Target sequence (a barstar domain-containing protein from a Flavobacteriales bacterium, possibly one domain of it): MDSITVMLDGTDVPNLRLFFKEIVKELQFPRYTNNIQTFEEQINDLSWLNGDKVRISISNAKNFLIEEDQQIRKTILGILLAAMENDQASSPILVIVSKD

Starting nanobody sequence: QVQLQESGGGLVQAGGSLRLSCAASGRTDSIEAMGWFRQAPGKEREFVAAILWLFDVTKYVDSVKGRFTISRDNSKNTVYLEMNSLKPEDTAVYYCGAWLKFSSWRRAELGADYWGQGTQVTVSS

Structure prediction before any mutation:
């Protein structure tokens, strides 16, 4: 069982388009992902990763999704944090968020 | 060293509303989340709701979703719990909690780093 680390510098991910682009690429999402619902479904599935551990590290958190409305920023981080608690997901997720 | 001061508890009829407040003082610059637990007589303390400083992300225990709303006023280091549609089973001592470090909801739901003294909420039929 291997691990996958996604490193997201918040300064490089100021909006949803760039966030989805990076997450889809790094986690190999099998479905086209351009909306929050499709993202949420896949981050809670992860069956294509064959039980690999996923670590998502977000740095410079104040800049993460800074171009989006506050509600969008809240929703995305909420989905990520909830995914850590999802016992039904095929791969465990650890999400780490830091100011730096 | 963080001190938490709760207010707003009381007696209310079922279906009524209350607003709890918790003000943080002391070394508050390292707080990452604040929230509420409750303990009914003869029961274990249970997590109710919390709000993260980061993007105001919130979590609620299922039994209060849609009825309770947690919010904060950053200028006052204060969090609020708006409790609507109160039921007799909401009767408990409500404790404010603060976390210096947030890592996950599972860990946060087990307990906070600092605690208030508790405020009684009683919901009569």
């Amino acid at each position: 069982m291997d691990s996958i680390t996604v490193m997201l510098d918040g300064t490089d991910v100021p909006n949803l388009r760039l966030f989805f682009k990076e997450i889809v690429k790094e986690l190999q999402f099998p479905r086209y992902t351009n909306n929050i619902q499709t993202f949420e479904e896949q981050i809670n599935d992860l069956s294509w990763l064959n039980g690999d551990k996923v670590r998502i590290s977000i740095s410079n958190a104040k800049n993460f999704l800074i171009e989006e409305d506050q509600q969008i920023r809240k929703t995305i981080l909420g989905i990520l944090l909830a995914a850590m608690e999802n016992d039904q997901a095929s791969s465990p997720i650890l999400v780490i968020v830091s100011k730096d | 060293q963080v001190q938490l001061q709760e207010s707003g508890g009381g007696l209310v009829q079922a279906g009524g509303s209350l607003r709890l407040s918790c003000a943080a003082s002391g070394r508050t610059d390292s707080i990452e989340a604040m929230g509420w637990f409750r303990q009914a007589p003869g029961k274990e303390r249970e997590f109710v709701a919390a709000i993260l400083w980061l993007f105001d992300v919130t979590k609620y225990v299922d039994s209060v979703k849609g009825r309770f709303t947690i919010s904060r006023d950053n200028s006052k280091n204060t969090v609020y719990l708006e409790m609507n549609s109160l039921k007799p089973e909401d009767t408990a001592v409500y404790y404010c909690g603060a976390w210096l470090k947030f890592s996950s909801w599972r860990r946060a739901e087990l307990g906070a780093d600092y605690w208030g003294q508790g405020t009684q909420v009683t919901v009569s039929s």

The site spans target helices (A61, K62, Q70, R73, K74, L77, G78, L81, M84, E85), a strand (V95 to S98) and loops (F64, D87, K99). The starting nanobody meets it through L54, F55 and V57 in CDR2 and F102, W105 and R106 in CDR3. Numbering is sequential along each chain and follows no antibody scheme.

All structures and effects on binding are computed, not measured. Each trial is compared with the parent sequence, the best design up to that point.

## Trial 1: D56G, V57I, A112Q

In CDR2, D56 grazes target Q70 and K74, and V57 rests against K74 and L77, while A112 in CDR3 has no stable contact. Together the mutations are predicted to impair binding severely. The variant cannot be placed reliably on the target. Glycine may loosen the loop, or isoleucine may crowd the helix, but their effects cannot be separated.

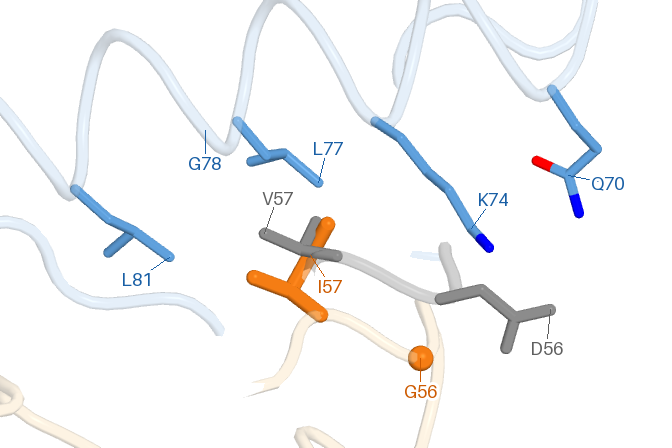
V57I and D56G near target Q70, K74, L77 and L81, with old side chains in gray, new ones in orange and target residues in blue. The close-ups each come from a single predicted structure, whose polar contacts are dashed; some don't hold up in repeat predictions, and the text doesn't count them.

## Trial 2: E32Y

E32, in CDR1, makes no lasting contact with the target. Replacing it with tyrosine gives a large predicted loss, and the binding mode becomes uncertain. Since the glutamate has no interaction to lose, the contacts do not explain the result.

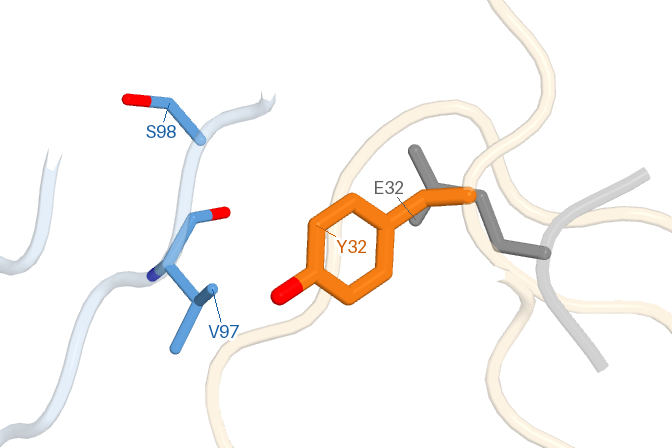
E32Y beside target V97 and S98.

## Trial 3: S103T, S104T, R106K

In CDR3, S103 brushes target M84 and V95, and S104 brushes M84 and E85. R106 lies against E85, hydrogen-bonds with it and forms salt bridges to E85 and D87. These conservative mutations are expected to reduce affinity sharply.

T103 only skims M84, and T104 settles against E85. K106 keeps the packing and its own backbone hydrogen bond to E85, but loses the salt bridges and the bond to the E85 backbone. Lysine probably cannot reproduce the branched hydrogen bonding of arginine, although the threonines may also contribute.

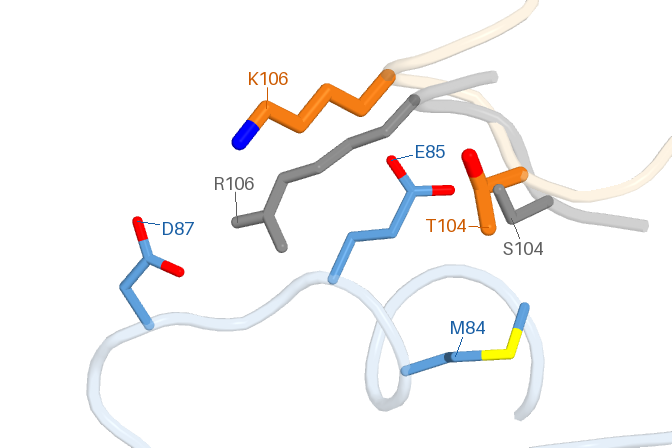
R106K and S104T with target M84, E85 and D87.

## Trial 4: F55M, V57I, T58I

The F55 ring sits against target F64, R73 and L77. V57 contacts K74 and L77, and T58 just reaches K74. A large loss is predicted for this trio, and no dependable binding mode emerges. Flexible methionine may fill the space less well than a flat ring, though V57I, shared with trial 1, and T58I are also possible causes.

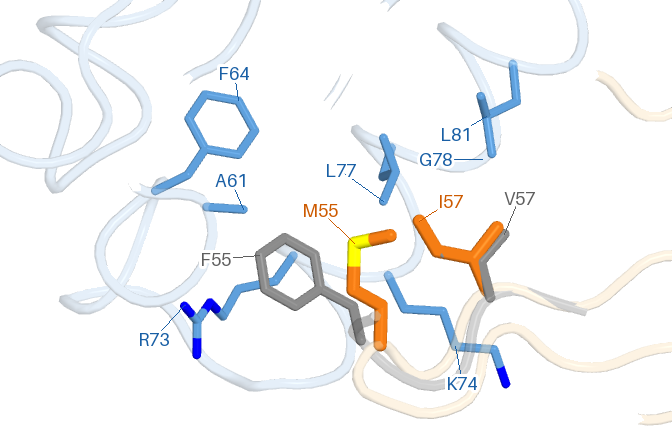
F55M and V57I, overlaid on the parent's pose, near target F64, R73, K74 and L77.

## Trial 5: L52F, V57Q, R106N

L52 lightly touches target L81, V57 lies against K74 and L77, and R106 pairs with E85 and D87. The combination is predicted to impair binding strongly, leaving the nanobody's position unresolved. Glutamine would put a polar group beside L77, and asparagine cannot form salt bridges. Either could matter, as could the added bulk at position 52.

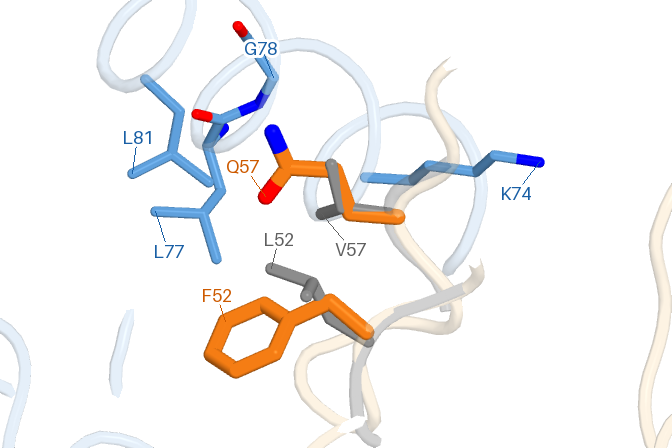
V57Q and L52F, overlaid on the parent's pose, beside target K74, L77, G78 and L81.

## Trial 6: E109A

E109 lies in CDR3 without a steady partner on the target. Its replacement is expected to enhance affinity, and the variant becomes the parent sequence. A109 makes no stable contact either, so the effect appears indirect. Removing a negative charge might ease the approach to acidic target E85 and D87, or alter the shape of the loop.

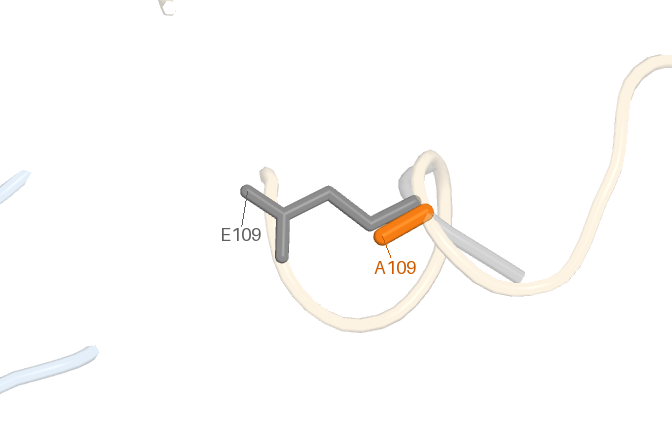
E109A, with no target residue close enough to be drawn.

## Trial 7: E32Y

The mutation from trial 2 is now made in the parent sequence carrying E109A, where E32 still has no consistent target contact. The predicted loss is again large, and the variant cannot be positioned with confidence. E109A evidently does not change the response, which the contacts leave unexplained.

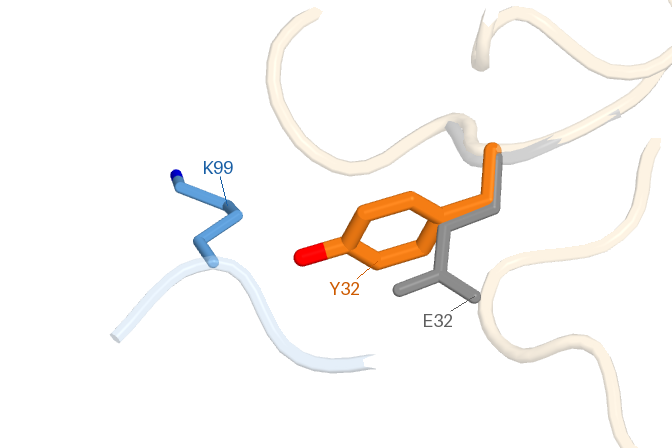
E32Y, overlaid on the parent's pose, near target K99.

## Trial 8: F55E, S104Y, W105V

F55 contacts target F64, R73 and L77, while S104 grazes M84 and E85. W105 leans on E85 and hydrogen-bonds to it through its own backbone. Affinity is expected to fall steeply, and no reliable complex is obtained. Removing both aromatic side chains probably costs packing, and glutamate is a poor match for target F64 and L77. The share due to S104Y is unknown.

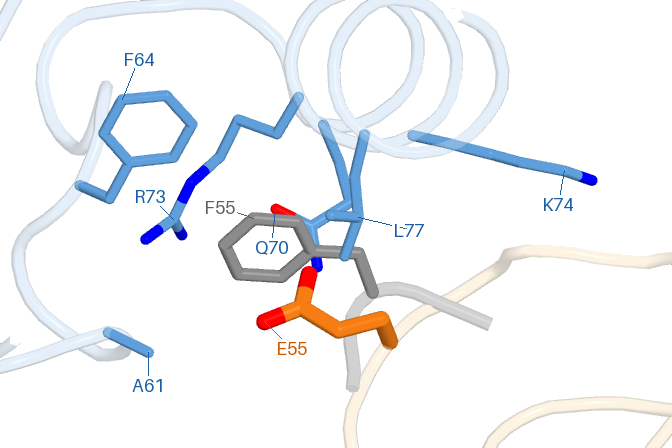
F55E, overlaid on the parent's pose, among target F64, R73, L77 and their neighbors.

## Trial 9: E32Y, A33Y, S103L

Neither E32 nor A33 in CDR1 engages the target steadily, and S103 only brushes M84. Together these mutations are predicted to improve binding, and all three enter the parent sequence.

Y32 lies against target S98 and K99 and hydrogen-bonds to the K99 backbone. The backbones of binder D29 and I31 also gain hydrogen bonds to K99. Y33 lightly touches L81, and L103 lightly touches L81 and M84. Elsewhere, binder L54 trades L77 and V97 for K62, and W105 no longer rests on E85.

The gain probably comes from recruiting CDR1 to the end of the target strand. Because E32Y alone gives predicted losses, A33Y, S103L or both may help position the loop.

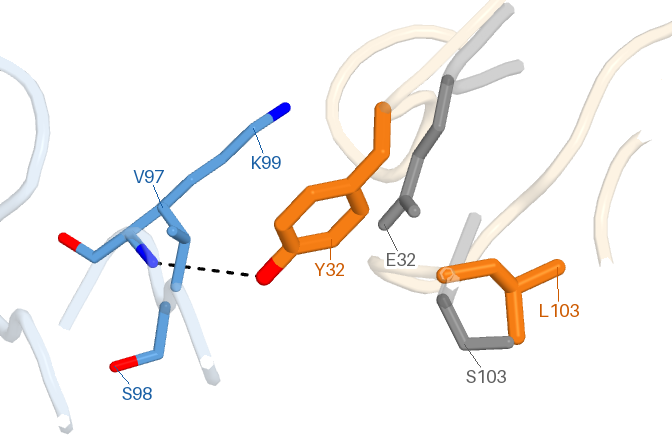
E32Y and S103L, with target V97, S98 and K99.

## Trial 10: Y32F, L52I, F55L

Y32 contacts target S98 and K99, L52 now sits against L77, and F55 is surrounded by A61, F64, R73 and L77. The result is a large predicted loss.

The nanobody shifts on the target. F32 touches V97 and K99 but, lacking a hydroxyl, loses the hydrogen bond. L55 contacts only K74, and I52 merely grazes L81. Binder I31 loses its bond to K99, and L54 leaves A61 and K62. New contacts from F102 to L77 and the V97 backbone, and from L103 to I96, apparently do not compensate for weaker anchoring by CDR1 and CDR2.

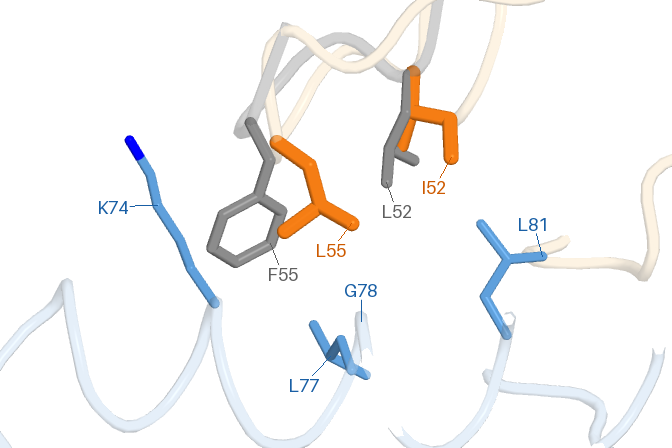
F55L and L52I near target K74, L77, G78 and L81, with the parent overlaid on the new pose.

## Trial 11: A108L

A108, in CDR3, has no persistent target contact. Predicted binding is essentially unchanged by leucine, and the parent sequence is retained. L108 also stays clear of the target, although binder W105 regains its packing against E85. The position probably has room for a larger side chain but offers it no partner.

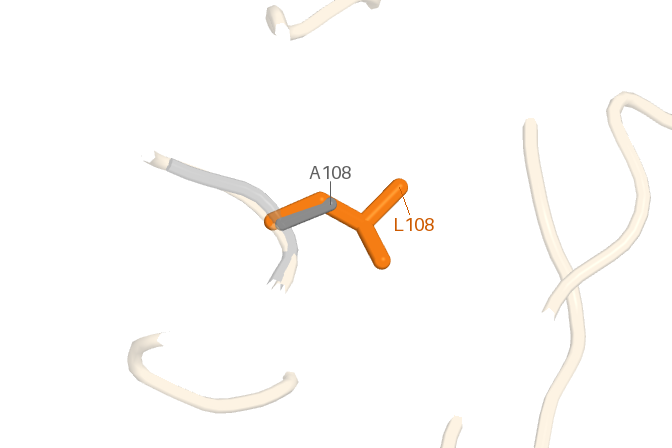
A108L, with no target residue near enough to appear.

## Trial 12: W53L

W53 belongs to CDR2 but has no steady contact of its own. Leucine here gives a predicted gain and is carried forward. L53 does not engage the target either, so direct contacts offer no explanation. The smaller side chain may let the neighboring loop residues settle more favorably.

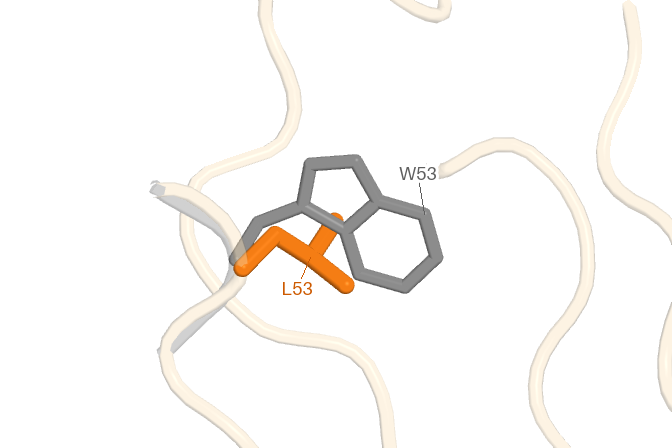
W53L, with no target residue within drawing distance.

## Trial 13: W105K

W105 covers target L81 and hydrogen-bonds to E85 through its backbone. The mutation is expected to reduce affinity greatly, and the variant has no well-defined placement. Although lysine could in principle pair with E85, it lacks the broad nonpolar face that probably holds this part of CDR3 against L81.

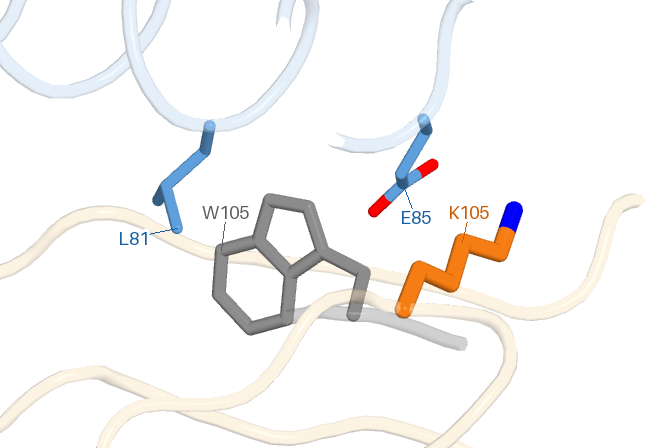
W105K beside target L81 and E85.

## Trial 14: D29W, W105H, R106N

The D29 backbone hydrogen-bonds to target K99. W105 contacts L81 and E85, and R106 bonds with E85 and forms a salt bridge to D87. Binding is predicted to be heavily impaired, with no trustworthy arrangement of the complex. Histidine offers less nonpolar surface than tryptophan, and asparagine removes the charge, consistent with earlier losses involving these positions. D29W cannot be judged separately.

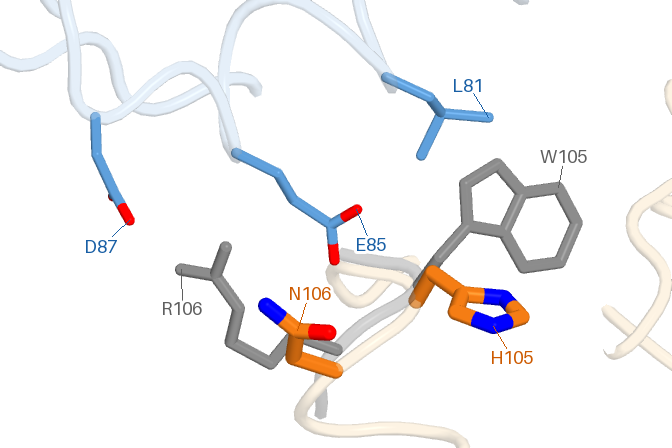
R106N and W105H, overlaid on the parent's pose, with target L81, E85 and D87.

## Trial 15: L54Q, F55D, D56Y

L54 rests against target A61 and K62, and its backbone hydrogen-bonds to Q70, as does D56. F55 contacts A61, F64, R73 and L77. The predicted loss is large, and the binding mode is again uncertain. Polar replacements at 54 and 55 probably strip the CDR2 tip of its hydrophobic fit, while tyrosine may disrupt the bond from position 56.

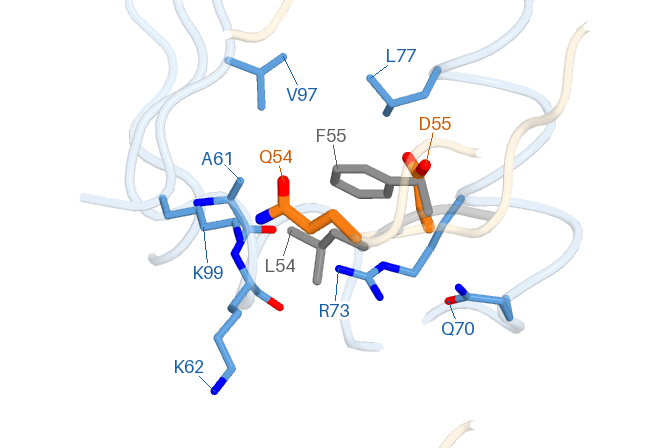
F55D and L54Q, overlaid on the parent's pose, near target A61, K62, Q70, R73 and L77.

## Trial 16: Y32S

Y32 lies along target S98 and K99 and bonds to the K99 backbone. Serine is expected to reduce affinity substantially. S32 makes no stable contact, and the losses spread: binder I31 and L54 give up their backbone hydrogen bonds to K99 and Q70, and V57 leaves G78. In this background, a hydroxyl seems insufficient without the ring that provides reach and packing.

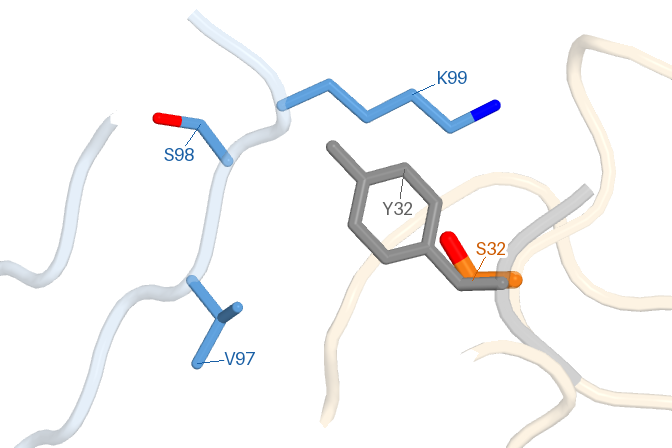
Y32S with target V97, S98 and K99.

## Final design and target preferences

The best design is that of trial 12, carrying E32Y, A33Y, W53L, S103L and E109A. It is predicted to bind far better than the starting nanobody, with a confidently modelled interface.

Final sequence: QVQLQESGGGLVQAGGSLRLSCAASGRTDSIYYMGWFRQAPGKEREFVAAILLLFDVTKYVDSVKGRFTISRDNSKNTVYLEMNSLKPEDTAVYYCGAWLKFLSWRRAALGADYWGQGTQVTVSS

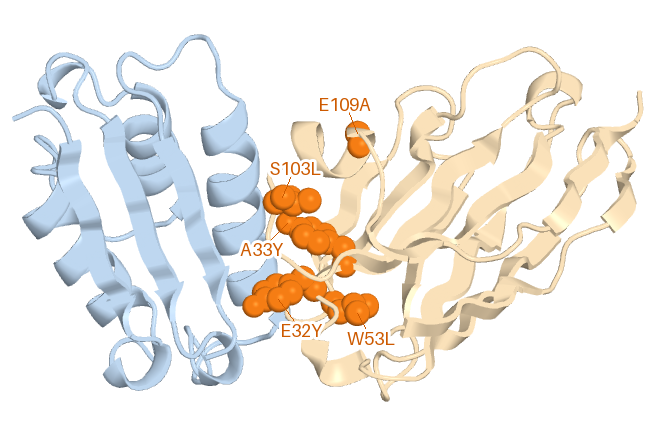
The whole final complex, with the target in pale blue, the nanobody in pale orange and side chains that differ from the start as orange spheres.

The predictions favor an interface built from all three CDRs. In CDR1, tyrosine at 32 suits target S98 and K99, supported by backbone bonds from D29 and I31, but its benefit appears only in designs that also carry Y33 and L103. In CDR2, the favored arrangement has nonpolar L54 against A61 and K62, aromatic F55 against F64, R73 and L77, D56 bonding to Q70, and compact V57 along the helix from K74 to L81.

In CDR3, F102, which is never varied, covers the hydrophobic patch of target L81, M84 and V95 to V97, and S104 lies against M84 and E85. The predictions favor a large aromatic side chain at 105 for L81 and arginine at 106 for E85 and D87. Outside the direct contacts, they prefer leucine to tryptophan at 53 and alanine to glutamate at 109.

The clearest changes to avoid are lysine at 105 and serine in place of Y32, each tested alone. Replacing F55, V57 or R106, even conservatively, also accompanies large predicted losses, though always alongside other mutations.